# Substitutions in a minibinder against an aminoglycoside phosphotransferase domain

The starting design is a helical minibinder of 68 residues, modelled against an aminoglycoside phosphotransferase domain-containing protein from Actinomycetes. All structures and binding effects here are computed rather than measured, and may be mistaken.

Target sequence: MEEFAGGTTTVVRIGSTVRRPVRAWSEATQWLLGRLAAAGVRGVPRRHGVDAQGREVLDFLPGEAGTDPVPEQARRDSALVSAAGLLRRVHDATAHLPDKAGHRWQLPAVEPVEVVCHGDFAPYNCVFDRGVTTGVFDFDAAHPGPRCWDLAHALYRFTPLSTVDSPPPAEQARRARLFLDSYGRSRDERQDVVDALGPRLASLVDFMHASAAAGDENFARHIAAGHADLYRRDIAHLTAHHELWARVVVG

Starting binder sequence: GPLSEAEIREQILVLRQAGAIDHFHQLELVRLLARARGPAPREEARRVHERVAEDDPLAAAIAEKLLR

Backbone model:
């Protein structure tokens, strides 16, 4: 049995499962994982209850991590297409449920509520194998909201739509359209996603500053490293090419 | 011996899925630890280890393995 110590003496992985601390929003994320399991969504962690130390036990998802620098396999069209399909299945598992907002999520709901958003669907929360996005983890940022809110973040990260280490604008537009076609969006629905791009990135900047102002040293370090400034430059990039996104992505 | 970049990325993946470190922290840690091979990058990794150890014992434990 493979063991991996977290901290000085804490074991966080045993074989095919990981242990996570229980959080204020753990009942919400456990409910979500239960719905994903009931809907047969593959590529997400299954829950296995609570261990003797009071920690959540979840599947460990094997594969290549999409952490920076993002591996080439994670940037292929096949990874983009499979990621879109995975996100669609995650969204559809809650689309019909009336009680999405009845749970204590870490983040506030975004109106209109259609699904439970993953909240941070990105290569760094995914695992990859042979050019396929095979799984997504870390549902701590999940919250009720519209599909377009989650899609806007996913496009920003998976295309990517950044000014750094990113394809030229025309290729960005091509890949964004491919993602939305693979997810399954009509013209009007694709317009909603394009319209959400700027506001969604602005929400990251606002969250970083609010967290740092509340004393979170991790976000203070991210701001000092220039992450908020990068997001502002990328908002400007999205704005500068809005007509291209609307014409190619929306069509 | 020192961990390869692939081994570091695997350990980071375990810590991420365990909720032990956040995404922003892991990006900086992966970059710095992956560069710890050789004398100059190893000294930089030691300085990062000192900064991280106060706030993130799991990342500090990974960095400690690299410095050995």
């Amino acid at each position: 049995m493979e063991e991996f110590a977290g901290g000085t003496t804490t074991v966080v992985r045993i074989g095919s499962t990981v242990r996570r601390p229980v959080r204020a929003w753990s009942e919400a994320t456990q409910w979500l994982l239960g719905r994903l399991a009931a809907a047969g969504v593959r590529g997400v962690p299954r829950r296995h209850g609570v261990d003797a130390q009071g920690r959540e036990v979840l599947d460990f998802l094997p594969g290549e991590a999409g952490t920076d620098p993002v591996p080439e396999q994670a940037r292929r069209d096949s990874a983009l297409v499979s990621a879109a399909g995975l996100l669609r299945r995650v969204h559809d598992a809650t689309a019909h449920l009336p009680d999405k907002a009845g749970h204590r999520w870490q983040l506030p709901a975004v109106e209109p509520v259609e699904v439970v958003c993953h909240g941070d669907f990105a290569p760094y929360n995914c695992v990859f194998d042979r050019g396929v996005t095979t799984g997504v983890f870390d549902f701590d940022a999940a919250h009720p909201g519209p599909r377009c809110w989650d899609l806007a973040h996913a496009l920003y990260r998976f295309t990517p739509l950044s000014t750094v280490d990113s394809p030229p604008p025309a290729e960005q537009a091509r890949r964004a359209r491919l993602f939305l076609d693979s997810y399954g969006r009509s013209r009007d629905e694709r317009q909603d996603v394009v319209d959400a791009l700027g506001p969604r990135l602005a929400s990251l900047v606002d969250f970083m500053h609010a967290s740092a102002a509340a004393g979170d040293e991790n976000f203070a370090r991210h701001i000092a490293a220039g992450h908020a400034d990068l997001y502002r430059r990328d908002i400007a990039h999205l704005t500068a090419h809005h007509e291209l996104w609307a014409r190619v992505v929306v069509g | 011996g020192p961990l390869s970049e692939a081994e570091i990325r695997e350990q980071i993946l375990v810590l991420r899925q365990a909720g032990a470190i956040d995404h922003f922290h892991q990006l900086e840690l992966v970059r710095l630890l992956a560069r710890a091979r050789g004398p100059a990058p190893r000294e930089e990794a030691r300085r990062v280890h000192e900064r991280v150890a106060e706030d993130d014992p799991l990342a500090a434990a990974i960095a400690e393995k690299l410095l050995r």

The binder sits mainly on its first helix. Its Leu13, Val14 and Gln17 cover a largely hydrophobic target patch around Phe60, Leu61 and Phe137. Polar contacts flank this patch: binder Glu10 pairs with target Arg13, binder Arg16 pairs with target Asp138, and binder Arg9 hydrogen bonds to the target loop from Ala65 to Pro69. On helix 2, binder His23, Phe24 and Leu27 rest against target Tyr124, His222 and Asp68, respectively.

Each candidate is compared with its parent, the best design so far. Substitutions are always in the binder.

## L13W/R16H/D22F

Introducing L13W/R16H/D22F sharply lowers predicted affinity. The candidate has no reliable pose, so its contacts are unknown. Tryptophan may be too large for the hydrophobic site of binder Leu13, and histidine is a short, mostly neutral replacement for the arginine that reaches target Asp138. The loop residue Asp22 only grazes the target in the parent, but its share cannot be separated.

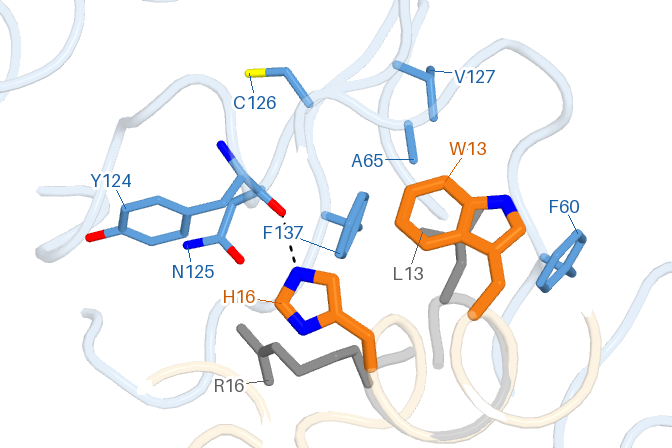
L13W and R16H near target Phe60, Asn125 and Phe137, with old side chains in gray, new ones in orange and target residues in blue. In every panel, a dashed line is a polar contact in that particular model; the text goes by what most predictions agree on, which may be fewer bonds.

## Q17Y/G19E/L27H

The predicted change in binding for Q17Y/G19E/L27H is a large decrease, and this candidate cannot be placed with confidence either. In the parent, binder Gln17 hydrogen bonds to the backbone of target Leu61, the backbone of binder Gly19 bonds to target Arg23, and binder Leu27 touches target Asp68. A bulky ring at 17 or the loss of a flexible loop glycine could upset this fit.

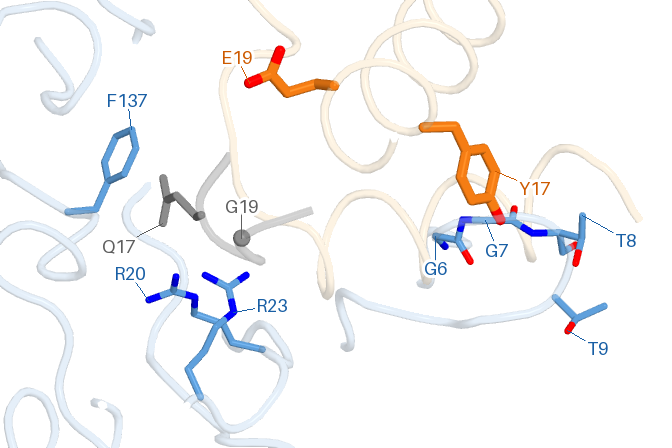
Q17Y and G19E laid onto the parent's pose, near target Arg20, Arg23 and Phe137.

## R16W

Against the target, the R16W candidate is predicted to perform worse than the parent. Tryptophan keeps the contacts with target Asn125 and Phe137 and adds a hydrogen bond to the backbone of target Tyr124, but gives up the salt bridge to target Asp138. Smaller changes occur elsewhere on helix 1, yet the missing positive charge is the likeliest cost.

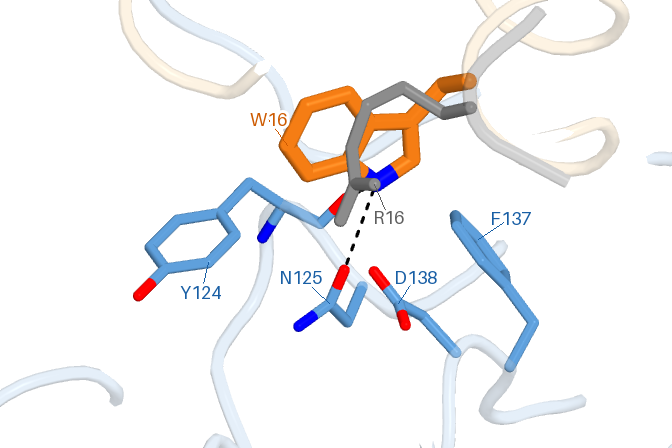
R16W beside target Tyr124, Asn125, Phe137 and Asp138.

## L27D

L27D strengthens predicted binding. Where leucine simply lies against target Asp68, aspartate also hydrogen bonds to its backbone. That bond may outweigh both the closeness of like charges and the loss of binder Arg9's bonds to the backbone of the same loop. L27D is carried forward.

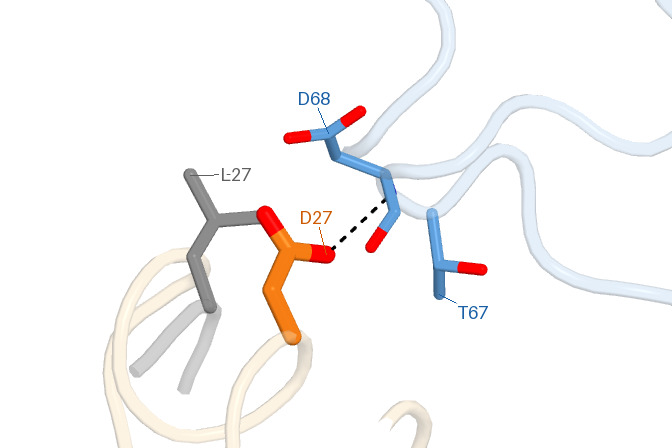
L27D beside target Thr67 and Asp68.

## F24N/L58Q

Introducing F24N/L58Q lowers modelled affinity. Binder Phe24 lies against target His222 and His227 in the parent, whereas the smaller, polar asparagine reaches only His222. On helix 4, Gln58 picks up target Gly6. Reduced coverage of the histidines is a plausible cause, although the substitutions are not tested apart.

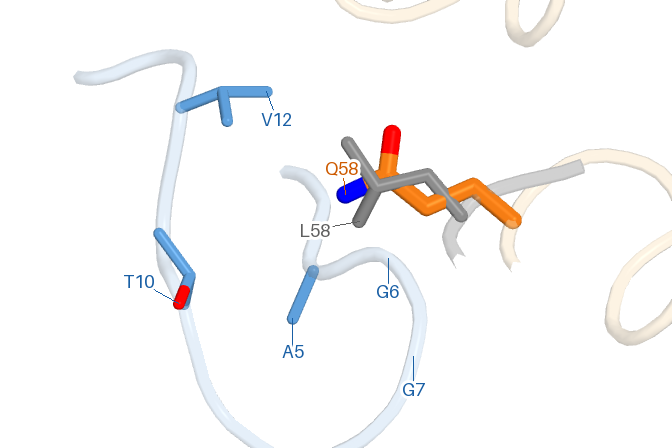
L58Q near target Gly6, Thr10 and Val12.

## Q11L/R16Y

For Q11L/R16Y, the computed effect is a large drop in binding. Neither residue at binder position 11 makes a lasting contact. Tyr16 lies against target Thr67, Tyr124 and Phe137, but lacks arginine's hydrogen bonds and its salt bridge to target Asp138. As with R16W, aromatic packing seems a poor exchange for charge.

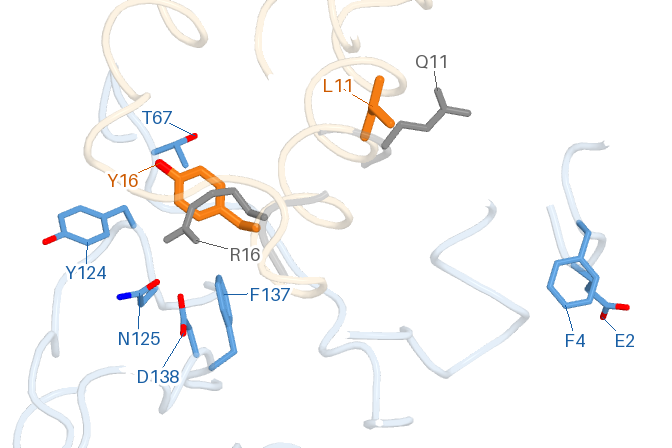
R16Y and Q11L with target Phe4, Tyr124, Phe137 and Asp138.

## H23S/V30Y

The H23S/V30Y candidate is predicted to perform on par with the parent. On helix 2, Ser23 still touches target Tyr124, and Tyr30 adds target Ala65 to valine's contact with target Thr67. The pair preserves the existing packing without a clear benefit, so the parent stays.

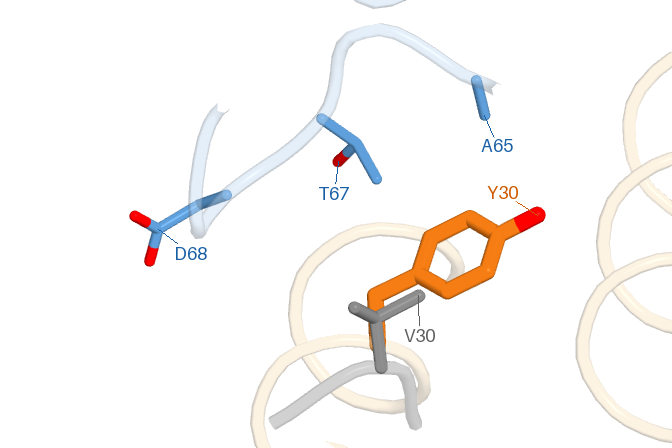
V30Y beside target Ala65, Thr67 and Asp68.

## Q11F/E28W/R51Q

Q11F/E28W/R51Q weakens predicted binding. Phe11 gains packing against target Glu2, Glu3 and Phe4, while position 28 remains off the interface. On helix 3, Gln51 drops arginine's contact with target Arg221, and binder Asp27 also lets go of target Asp68. These losses may outweigh the new packing.

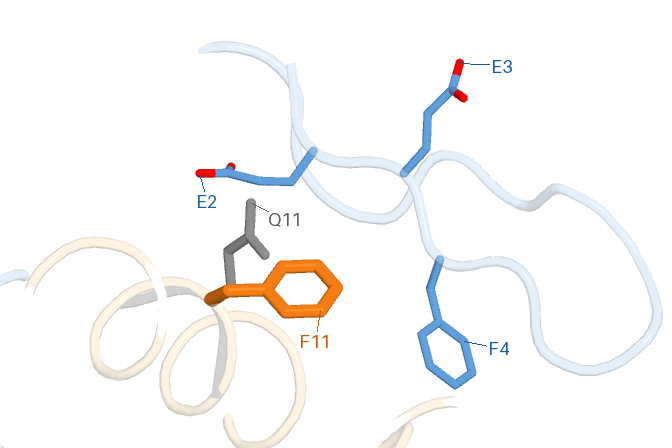
Q11F beside target Glu2, Glu3 and Phe4.

## Q26L/R31K/I62V

Introducing Q26L/R31K/I62V greatly lowers expected affinity. Leu26 keeps glutamine's contact with target Thr67, but Lys31 fails to reproduce arginine's salt bridge to target Asp68, and Val62 largely withdraws from target Phe4. The shorter side chains at 31 and 62 may lack the necessary reach despite their similar chemistry.

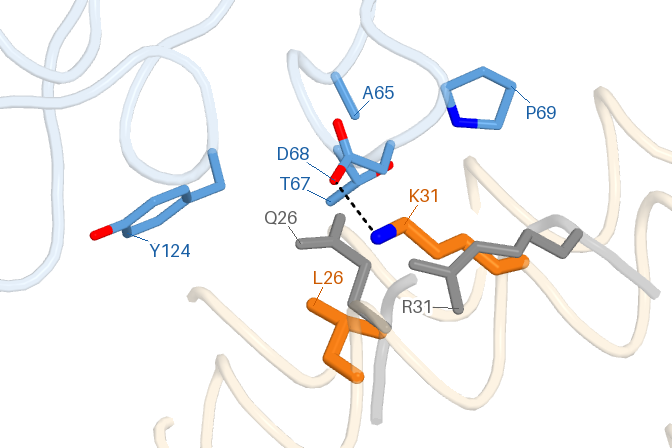
Q26L and R31K near target Thr67, Asp68 and Pro69.

## H23L/L58T/A61L

The predicted change in binding for H23L/L58T/A61L is a decrease. Leu23 retains the contact with target Tyr124, position 58 stays marginal, and the binder's new Leu61 reaches target Phe4. The pose shifts, separating binder Phe24 from target His227 and binder Glu10 from target Phe60. Added bulk on helix 4 might cause the shift, but no substitution is isolated.

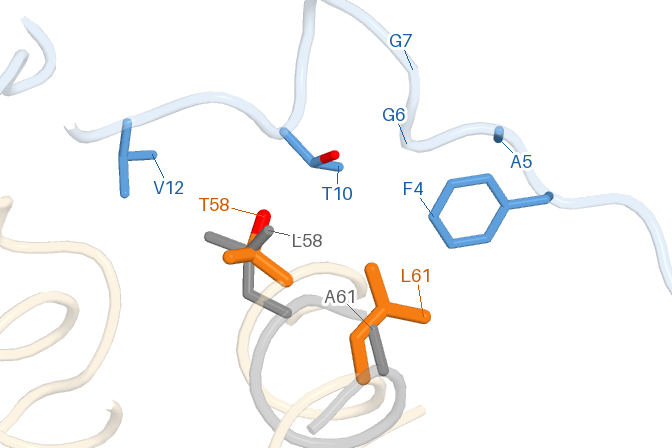
A61L and L58T near target Phe4, Thr10 and Val12.

## Q17L/D27K

The Q17L/D27K candidate is modelled as a weaker binder than the parent. Both positions keep their packing, but Leu17 loses the hydrogen bond to the backbone of target Leu61, and Lys27 loses the one to the backbone of target Asp68. Lysine forms no salt bridge in return. This suggests that well-placed backbone bonds matter more here than simple charge matching.

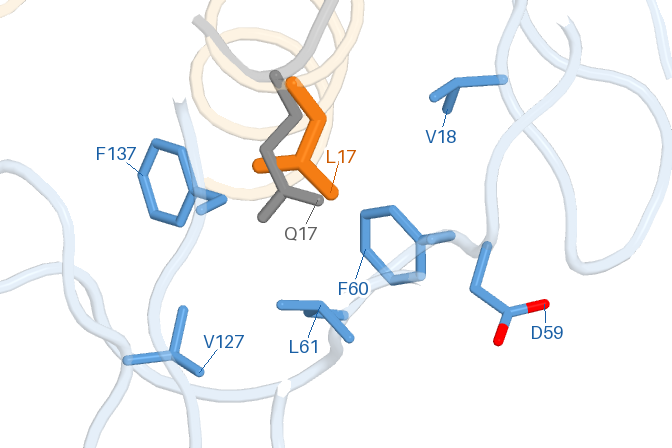
Q17L among target Phe60, Leu61 and Phe137.

## H25E/H49L/L58A

H25E/H49L/L58A is predicted to strengthen binding. On helix 2, Glu25 forms a salt bridge to target Arg221, where histidine has no lasting contact. Ala58 settles against target Thr10, which leucine only brushes, and position 49 stays off the interface. Binder Arg35 also engages target Asp68 and Pro69. The new charge pair and a closer fit of helix 4 may both help, and all three substitutions are carried forward.

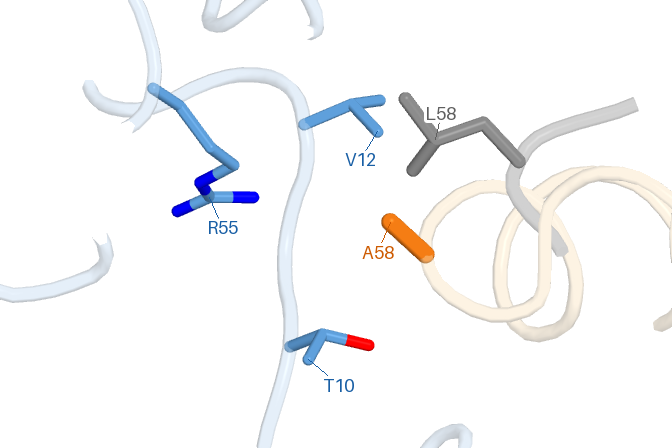
L58A near target Thr10, Val12 and Arg55, with the old binder laid onto the new pose.

## Q17I/I62A/A63W

Introducing Q17I/I62A/A63W severely lowers predicted affinity, leaving no trustworthy pose to inspect. Isoleucine cannot supply the side-chain hydrogen bond of binder Gln17, and alanine trims Ile62, which touches target Val12 in this parent. Trp63 adds bulk at a position outside the interface. Any of these could contribute.

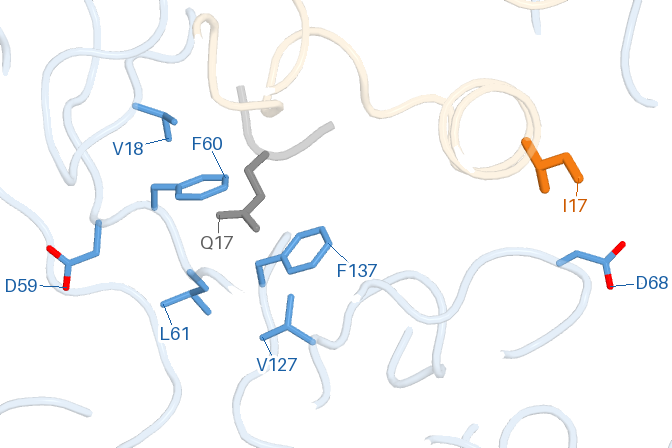
Q17I laid onto the parent's pose, near target Phe60, Leu61 and Phe137.

## V14I/D55R

For V14I/D55R, the computed effect is an increase in binding. Ile14 keeps valine's partners, target Arg13 and Phe60, and may fill that space better. Binder Arg55 hydrogen bonds to target Asn218 from a previously unengaged position on helix 3, despite lying near the like charge of target Arg221. Binder Glu25 also gains a bond to Asn218. Either substitution could account for the gain, and both join the parent.

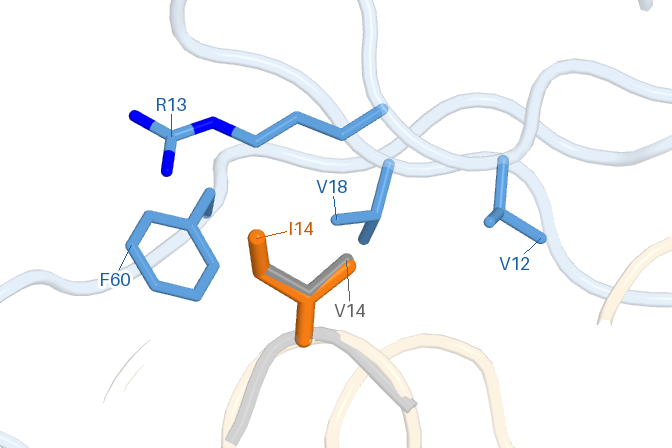
V14I among target Val12, Arg13, Val18 and Phe60.

## D22S/H23Q/D27M

Against the target, D22S/H23Q/D27M is expected to perform worse than the parent. Gln23 adds a hydrogen bond to target Asp120, but Ser22 loses the bond that aspartate now makes to target His222, and Met27 leaves target Asp68 altogether. The binder's aspartates appear to be worth more than the new bond.

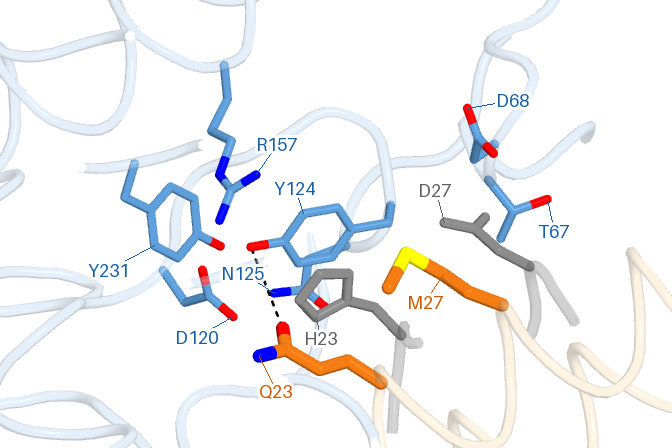
H23Q and D27M near target Asp68, Asp120 and Tyr124.

## R35Q/A60L

R35Q/A60L leaves predicted binding about unchanged. Gln35 loosens the contact with target Pro69, and Leu60 makes no lasting contact where alanine skims target Phe4. Both positions seem peripheral, and the parent is retained.

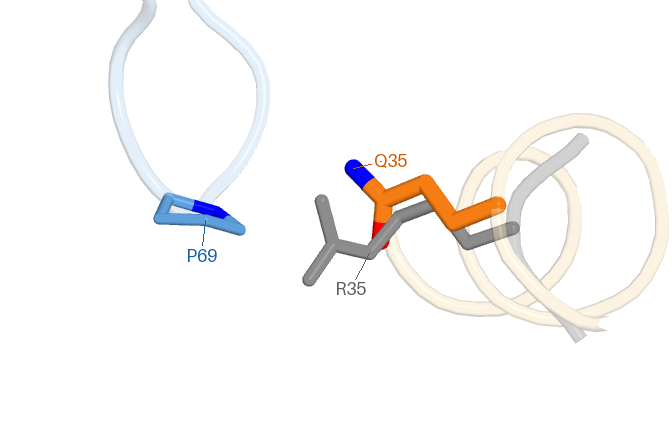
R35Q beside target Pro69.

## F24M

Introducing F24M keeps predicted affinity about the same. Methionine still covers target His222 and His227, though it loses target Tyr231. A sizeable nonpolar side chain apparently suffices without a ring. The parent keeps Phe24.

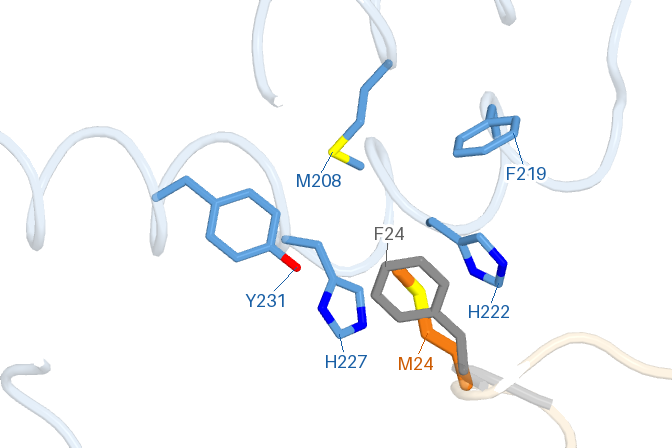
F24M near target His222, His227 and Tyr231.

## L27D/H25E/H49L/L58A/V14I/D55R

The best design overall combines these substitutions and is predicted to bind far better than the start, with a confidently modelled interface.

Final binder sequence: GPLSEAEIREQILILRQAGAIDHFEQDELVRLLARARGPAPREEARRVLERVAERDPAAAAIAEKLLR

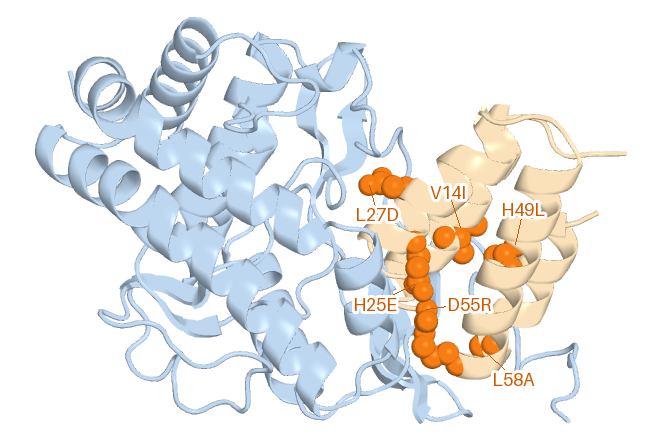
The final complex, with the target in pale blue, the binder in pale orange and side chains that differ from the start as orange spheres.

## What this target wants from a binder

The predictions favor a first helix with aliphatic residues, Leu13 and Ile14, over the target patch around Phe60 and Phe137. Beside them they favor specific polar partners: Glu10 for target Arg13, Arg16 for target Asn125 and Asp138, and Gln17 for the backbone of target Leu61.

Beyond that helix, they favor Asp27 bonding to the backbone of target Asp68, and phenylalanine or methionine at 24 against target His222 and His227. Binder Asp22, Glu25 and Arg55 supply polar contacts around target Asn218 and His222, and a small residue fits at 58, although the evidence for these comes from combined substitutions. Binder positions 23, 30, 35 and 60 tolerate some change.

The predictions argue against aromatic replacements for Arg16. Candidates that remove the side-chain hydrogen bonding of Gln17 or Asp27, or that shorten Ile62, also fare worse, always alongside other changes. In these models, extra packing is generally a poor trade for a well-placed salt bridge or backbone hydrogen bond.